Mutating a minibinder against Ferrimonas RimI

The target, ribosomal protein S18 acetylase RimI: MSPIQLRLARHHDIAAIQSVRLSVTENRLSHPGSVTDTEVLNYLSRRGRGWVCTMEQRVVAFVIANGSDGSIWALYVLPEYEGRGIGKLLLARACRWLFAIGVKAIRLRTDTNSRAHGFYQHLGWQARHRPASGDVTLTLKRRPLPVRYGASRSTCHWSASRL

The 80-residue starting binder: MENEADKDNLKQNMKKAMGMFNVLKSLLDEGRATLSEEEIREAREDIVILFEYLMEFRDDMSPEELAELKRRYAEVKASQ

Backbone model:
Amino acid sequence: MSPIQLRLARHHDIAAIQSVRLSVTENRLSHPGSVTDTEVLNYLSRRGRGWVCTMEQRVVAFVIANGSDGSIWALYVLPEYEGRGIGKLLLARACRWLFAIGVKAIRLRTDTNSRAHGFYQHLGWQARHRPASGDVTLTLKRRPLPVRYGASRSTCHWSASRL
Amino acid sequence: MENEADKDNLKQNMKKAMGMFNVLKSLLDEGRATLSEEEIREAREDIVILFEYLMEFRDDMSPEELAELKRRYAEVKASQ
């Protein structure tokens, strides 16, 4: 049985990333506008970071983090690979990266009444406001360091965050 | 406006990441006795993430800044 592998997304993955995105009928995230190859490229280096999960060299899922605004920009898992913890794994990796580079509160948008909302809630994401319909913004905050070994409140914090 | 606005955002990202690197390095150097083994491991993993990210900005650093970053990273790797 071939293992599922997680690795950084690279420029040569763009066609596979778009194929996964177009194959998914239920989006875990709400994302306005079209997703172009150029937009994906912009997030695979200095503006963000992406990861893919592969099985037998096939990309079956991906996540893209926006480092500039501290958000999860895209998260997609092929339907035939759902229920295996791949989405949770990818999300945890992207969140770890965002926290590591100094983001204090990570944001994402999803439909307030979708199964995806329940998925994020179960992982500890919280809504500031939950509308009756439409999109909701969910937030995941970095756990602060204990005051005892934080030298100053103005110093950058880091916390153990596992999704 | 991927020219001036992007340059400002990327510059802020680099400065934020460098600040985080410096804080975690100092935490490992000075606070090790008060951190759990898990916290030490996570700080080391975060430093790897930050170093790899900062290397994408190497052309925006002076040679002296880049050399210092590499030296400090090597110290973390050596002090397992």

The site combines arginines with a hydrophobic patch. From binder helix 2, Ile49, Leu50 and Tyr53 cover target Trp97, Ala100 and Ile101, while Glu45 and Asp46 pair with target Arg96, and Asp60 with target Arg46. From helix 1, Asp6 and Leu10 meet the target loop carrying Arg46 and Arg47.

Every structure and binding effect here is computed, not measured. Each mutant is made from, and compared with, the current lead, initially the starting binder.

1. After p.Thr34Glu, predicted affinity is essentially unchanged. Thr34 sits in a binder loop with no lasting target contact. The longer glutamate reaches target Arg148 and the pose shifts, but this peripheral packing brings no evident benefit.

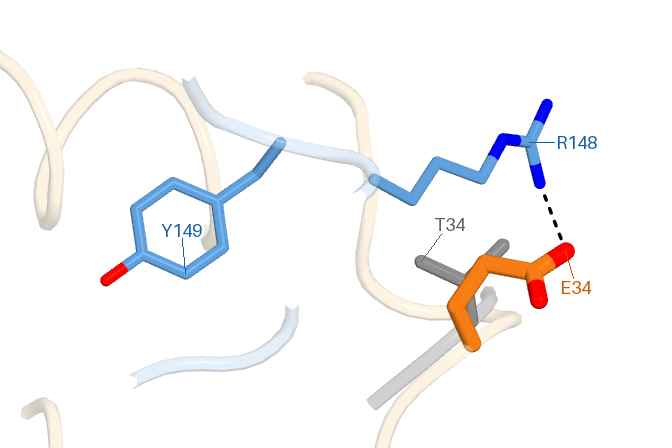
p.Thr34Glu with target Arg148 and Tyr149; the old side chain is gray, the new one orange and target residues blue. Dashes in these pictures mark polar contacts in a single prediction; the text goes by what most predictions agree on, which may be fewer bonds.

2. For p.Glu42Asp, the computed verdict is inconsequential. This helix 2 residue hydrogen-bonds to target Arg96 through backbone, which may explain why shortening the side chain is tolerated. Aspartate keeps that bond and, in a shifted pose, also rests against target Trp158.

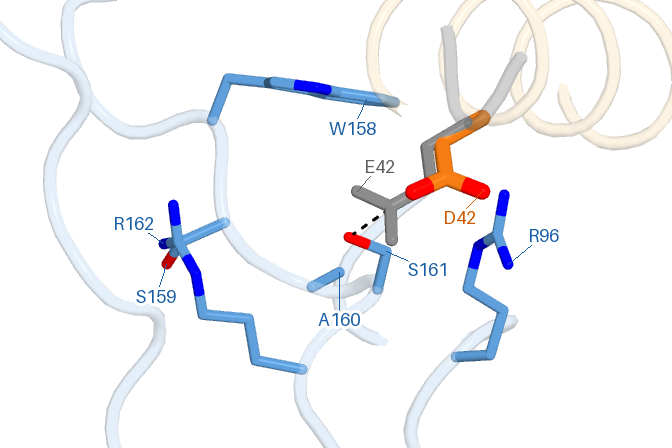
p.Glu42Asp with target Arg96 and Trp158 through Arg162.

3. Following p.Asp6Gln, p.Glu42Tyr and p.Asp46Trp, the binder is predicted to bind far less tightly. Binder Asp6 and Asp46 form salt bridges with target Arg47 and Arg96, respectively, which neutral replacements cannot make. The mutant cannot be placed reliably, so its contacts are unknown. Lost charge and added aromatic bulk are both plausible causes, and no single mutation can be blamed.

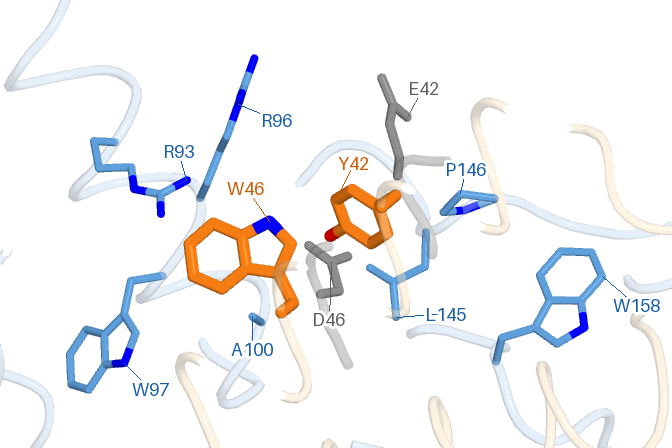
p.Asp46Trp and p.Glu42Tyr with target residues including Arg93, Arg96, Trp97 and Ala100.

4. With p.Glu45Ser, the target is expected to be bound about as well as by the current lead. The pose shifts, and this helix 2 position trades its salt bridge to target Arg96 for a hydrogen bond. A small polar side chain apparently suffices.

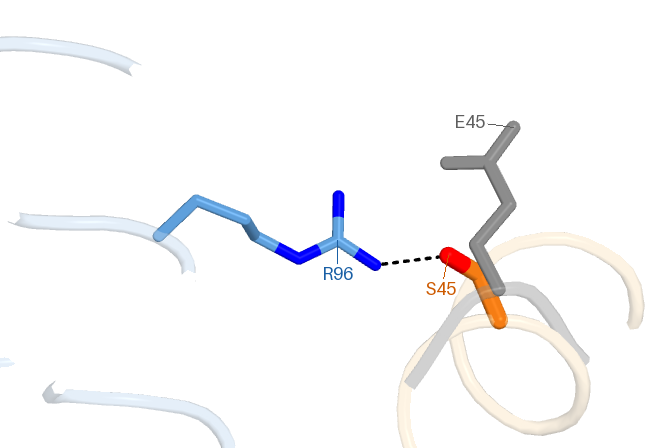
p.Glu45Ser with target Arg96.

5. Relative to the current lead, p.Glu56Gly makes the modelled interaction neither clearly stronger nor weaker. Glu56, on helix 2, lies against target Ser45 and Arg46; glycine only grazes the latter. The shifted binder may compensate elsewhere: its Glu2 and Glu39 pair with target Arg46 and Arg148, and its Asn13 hydrogen-bonds to the backbone of target Ser68.

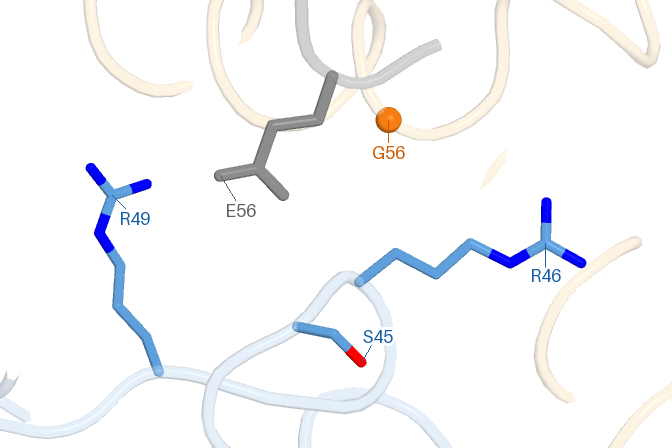
p.Glu56Gly with target Ser45, Arg46 and Arg49.

6. Predicted affinity after p.Ile49Glu is reduced. Binder Ile49 nestles against target Trp97 and Ala100, whereas glutamate, in an altered pose, forms a salt bridge with target Arg93. The new charge pair apparently cannot repay the lost hydrophobic packing.

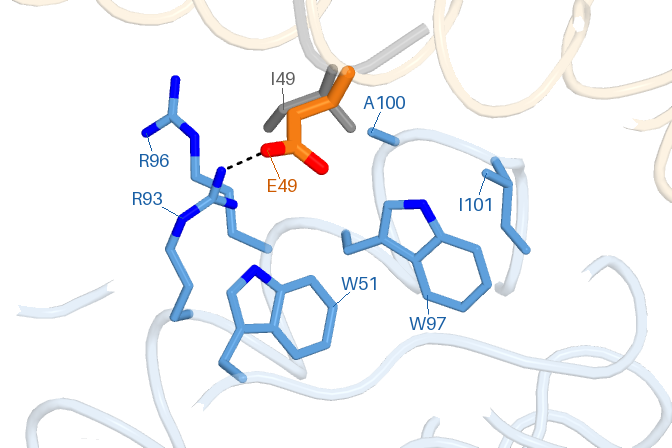
p.Ile49Glu with target residues including Arg93, Trp97 and Ala100.

7. The computed verdict on p.Asp46Arg is beneficial. Binder position 46 gives up its salt bridge to target Arg96, instead lying against target Ala100 and hydrogen-bonding to its backbone. As the pose shifts, binder Asn13 gains hydrogen bonds to target Ser68 and the backbone of target Arg46. These gains seem to outweigh placing a positive charge near target Arg142. This mutant becomes the current lead.

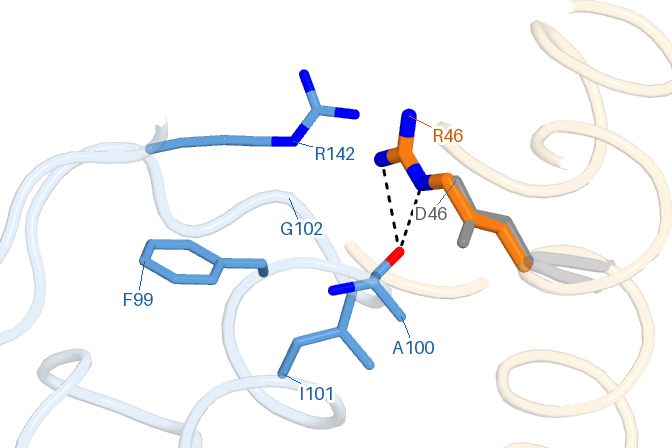
p.Asp46Arg with target Phe99 through Gly102 and Arg142, the old binder superimposed on the new pose.

8. Following p.Met20Arg, the binder is expected to hold the target more tightly. Met20, on helix 1, only brushes target Ala100, Ile101 and Gly102. Arginine packs against target Gly102 and Leu163 and hydrogen-bonds to the Leu163 backbone, while binder Glu39 and Glu42 also gain contacts near the target's C-terminus. Engaging that segment may offset both the nearby like charge of target Arg142 and the lost hydrogen bond from binder Arg46 to target Ala100. The current lead now carries both new arginines.

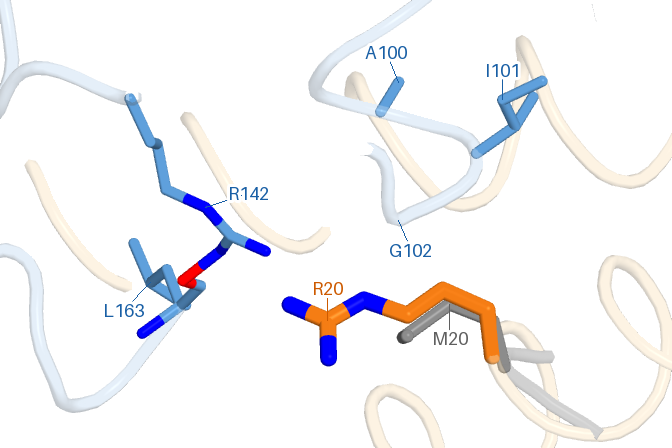
p.Met20Arg with target Ala100 through Gly102, Arg142 and Leu163.

9. With p.Lys16Ser, p.Thr34Asn and p.Glu42Ala, the target is predicted to be bound far worse than by the current lead. Binder positions 16 and 34 make little contact before or after. Binder Glu42, however, now has a salt bridge to target Arg96 and packs against Leu163; alanine loses the bridge and most of the packing. The pose moves, and binder Arg20 loses its hydrogen bond to target Leu163. Position 42 is the likeliest cause, though it is not isolated.

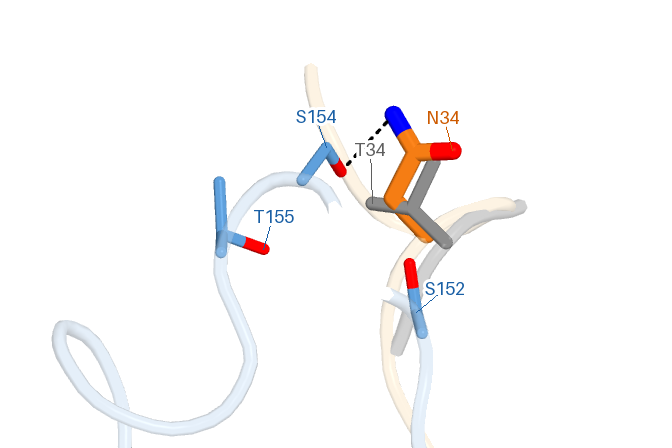
p.Thr34Asn with target Ser152, Ser154 and Thr155, the old binder superimposed on the new pose.

10. Relative to the current lead, p.Glu45Ser leaves the modelled interaction about as strong. As in mutant 4, a hydrogen bond replaces the salt bridge to target Arg96, again suggesting that this charge is dispensable. Elsewhere, binder Glu42 meets target Trp158, and binder Arg46 approaches the like charge of target Arg96.

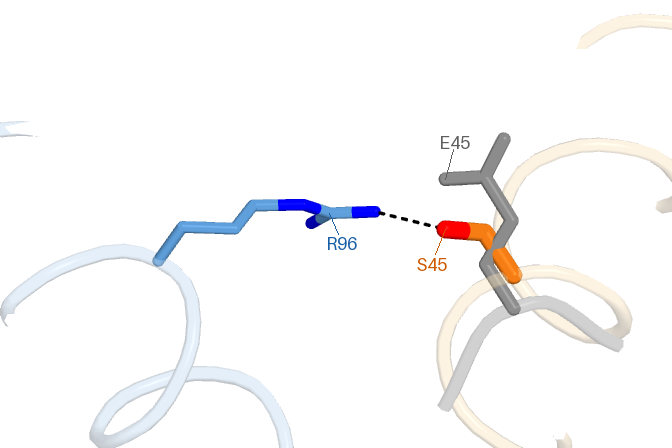
p.Glu45Ser beside target Arg96.

11. After p.Tyr53Leu, predicted affinity is sharply reduced. Binder Tyr53 lies against target Arg46 and Trp97 and hydrogen-bonds to that arginine's backbone. Leucine is hydrophobic but has neither ring nor hydroxyl, and the mutant yields no trustworthy pose. Tyrosine's reach, flat surface and hydrogen bond may all matter; this mutation cannot separate them.

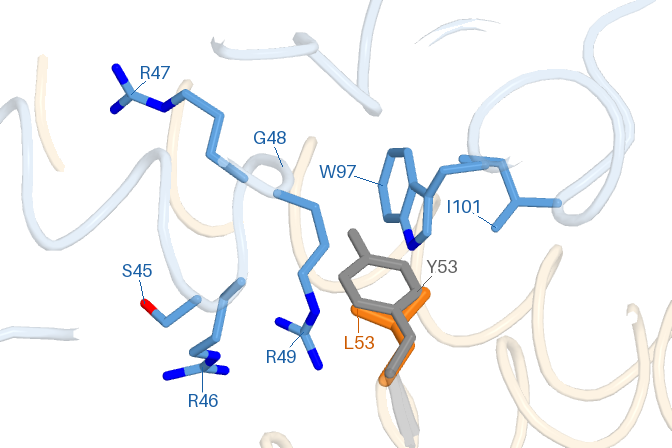
p.Tyr53Leu with target Ser45 through Arg49, Trp97 and Ile101, the mutant superimposed on the earlier design's pose.

12. For p.Leu10Pro, p.Gly19Ile and p.Glu45Ser together, the computed verdict is detrimental. Binder Leu10 touches target Arg46 and Arg47; proline keeps only the former, and binder Asp6 loses its salt bridge to the latter. Binder position 19 stays out of steady contact, and Ser45 now fails to hold target Arg96. Since p.Glu45Ser alone is tolerated, distortion of helix 1 by proline is a reasonable but unproven explanation.

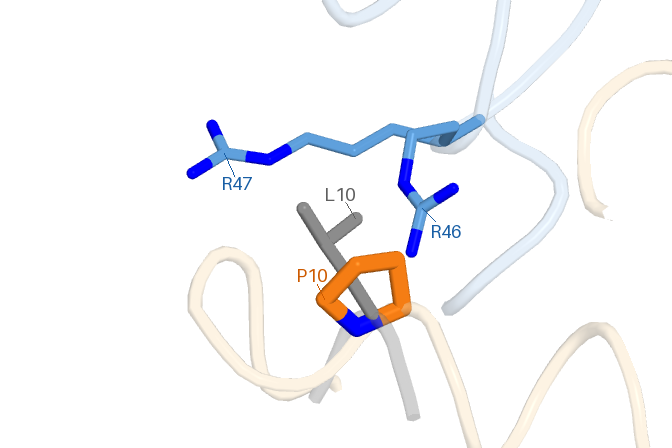
p.Leu10Pro with target Arg46 and Arg47.

13. Following p.Glu56Asp, the binder is predicted to bind about as tightly as the current lead. The shorter acid keeps the salt bridge to target Arg49 and the contact with Ser45, while its other packing moves from target Arg49 to Arg46. Binder Leu27 and Tyr53 pick up target Trp158 and Ile101, respectively, without evident advantage. The current lead remains mutant 8.

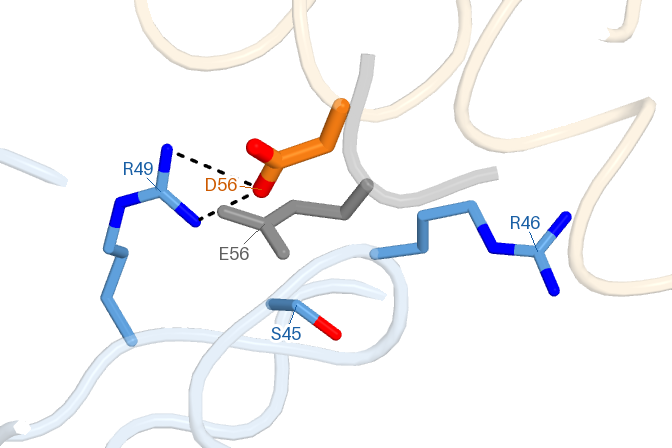
p.Glu56Asp with target Ser45, Arg46 and Arg49.

14. With p.Leu10Ile, p.Glu45Asp and p.Leu50Phe, the target is expected to be bound far worse. Local contacts do not explain this: binder Ile10 still meets target Arg46 and Arg47, Asp45 still pairs with target Arg96, and Phe50 touches target Ala100 as well as Ile101. The pose shifts, however, and binder Asn13 loses its hydrogen bonds as binder Asp6 and Asn9 take over target Ser68. Altered side-chain shapes may together seat the helices less favorably.

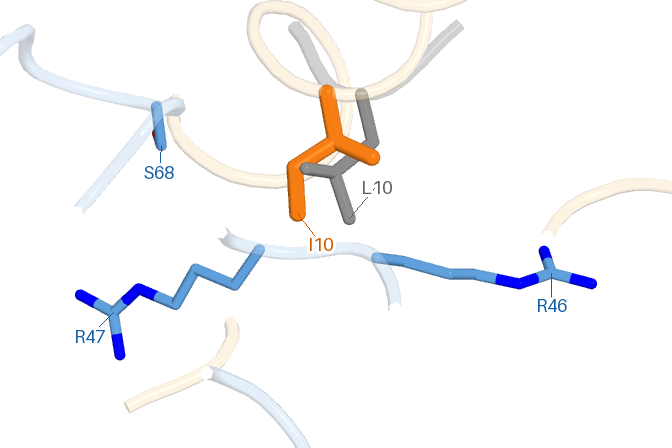
p.Leu10Ile with target Arg46, Arg47 and Ser68, the old binder superimposed on the new pose.

15. Relative to the current lead, p.Glu30Lys, p.Arg46Asp and p.Glu56Asp make the predicted interaction stronger. Position 30, on helix 1, has no steady contact either way, and binder Asp56 keeps the bridge to target Arg49. Binder Asp46 replaces a like-charge encounter with salt bridges to target Arg96 and Arg142, still touching Ala100. In the shifted pose, binder Ile49 and Tyr53 gain packing, while contacts near the target's C-terminus are lost. The charge reversal at 46 is a plausible contributor but is not isolated, and mutant 7 favors the opposite change in another background. All three mutations are kept.

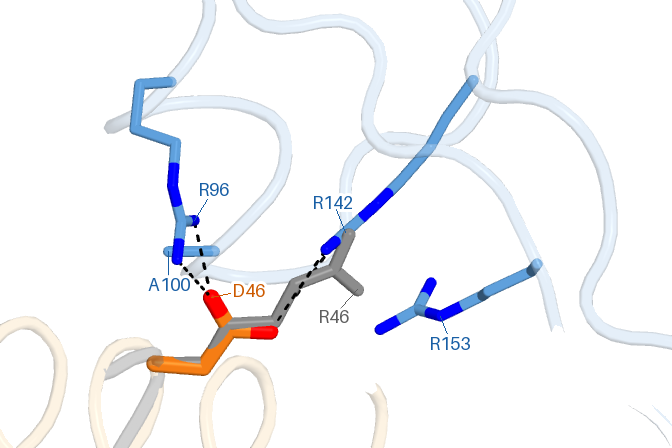
p.Arg46Asp with target Arg96, Ala100, Arg142 and Arg153, the old binder superimposed on the new pose.

Mutant 15 is the best overall, predicted to bind far better than the starting binder. It carries p.Met20Arg, p.Glu30Lys and p.Glu56Asp, with position 46 back at aspartate.

Its sequence: MENEADKDNLKQNMKKAMGRFNVLKSLLDKGRATLSEEEIREAREDIVILFEYLMDFRDDMSPEELAELKRRYAEVKASQ

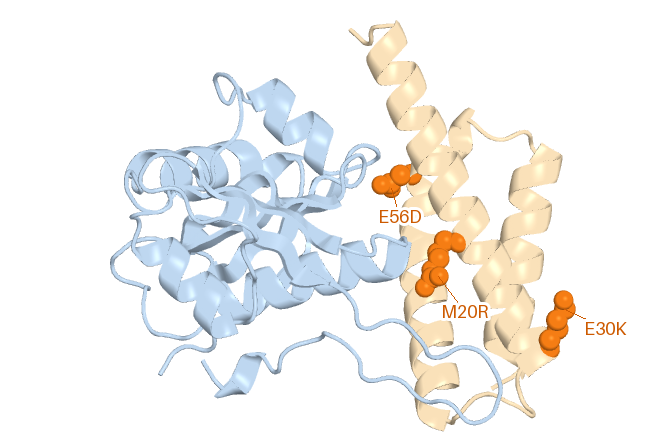
The final complex, with the target pale blue, the binder pale orange and side chains that differ from the start as orange spheres.

The predictions favor a hydrophobic center bordered by acids. Binder Ile49, Leu50 and Tyr53 cover target Trp97, Ala100 and Ile101, with the tyrosine also bonding to target backbone. Around them, binder Asp6 pairs with target Arg47, Asp60 with target Arg46, and Asp46 with target Arg96 and Arg142. Binder Leu10 and Phe57 supply nonpolar packing against the target's Arg46 loop, and binder Asn13 adds hydrogen bonds.

Arginine is favored over methionine at binder position 20, while the preferred charge at 46 appears to depend on surrounding sequence and pose. Positions 34, 45 and 56 tolerate the single mutations tried, and 42 accepts either acid. The predictions argue against glutamate at 49 and leucine at 53. Less certainly, because these mutations come in groups, they discourage removing the acids at 6 and 42, putting proline in helix 1, and adding aromatic bulk at 42, 46 or 50.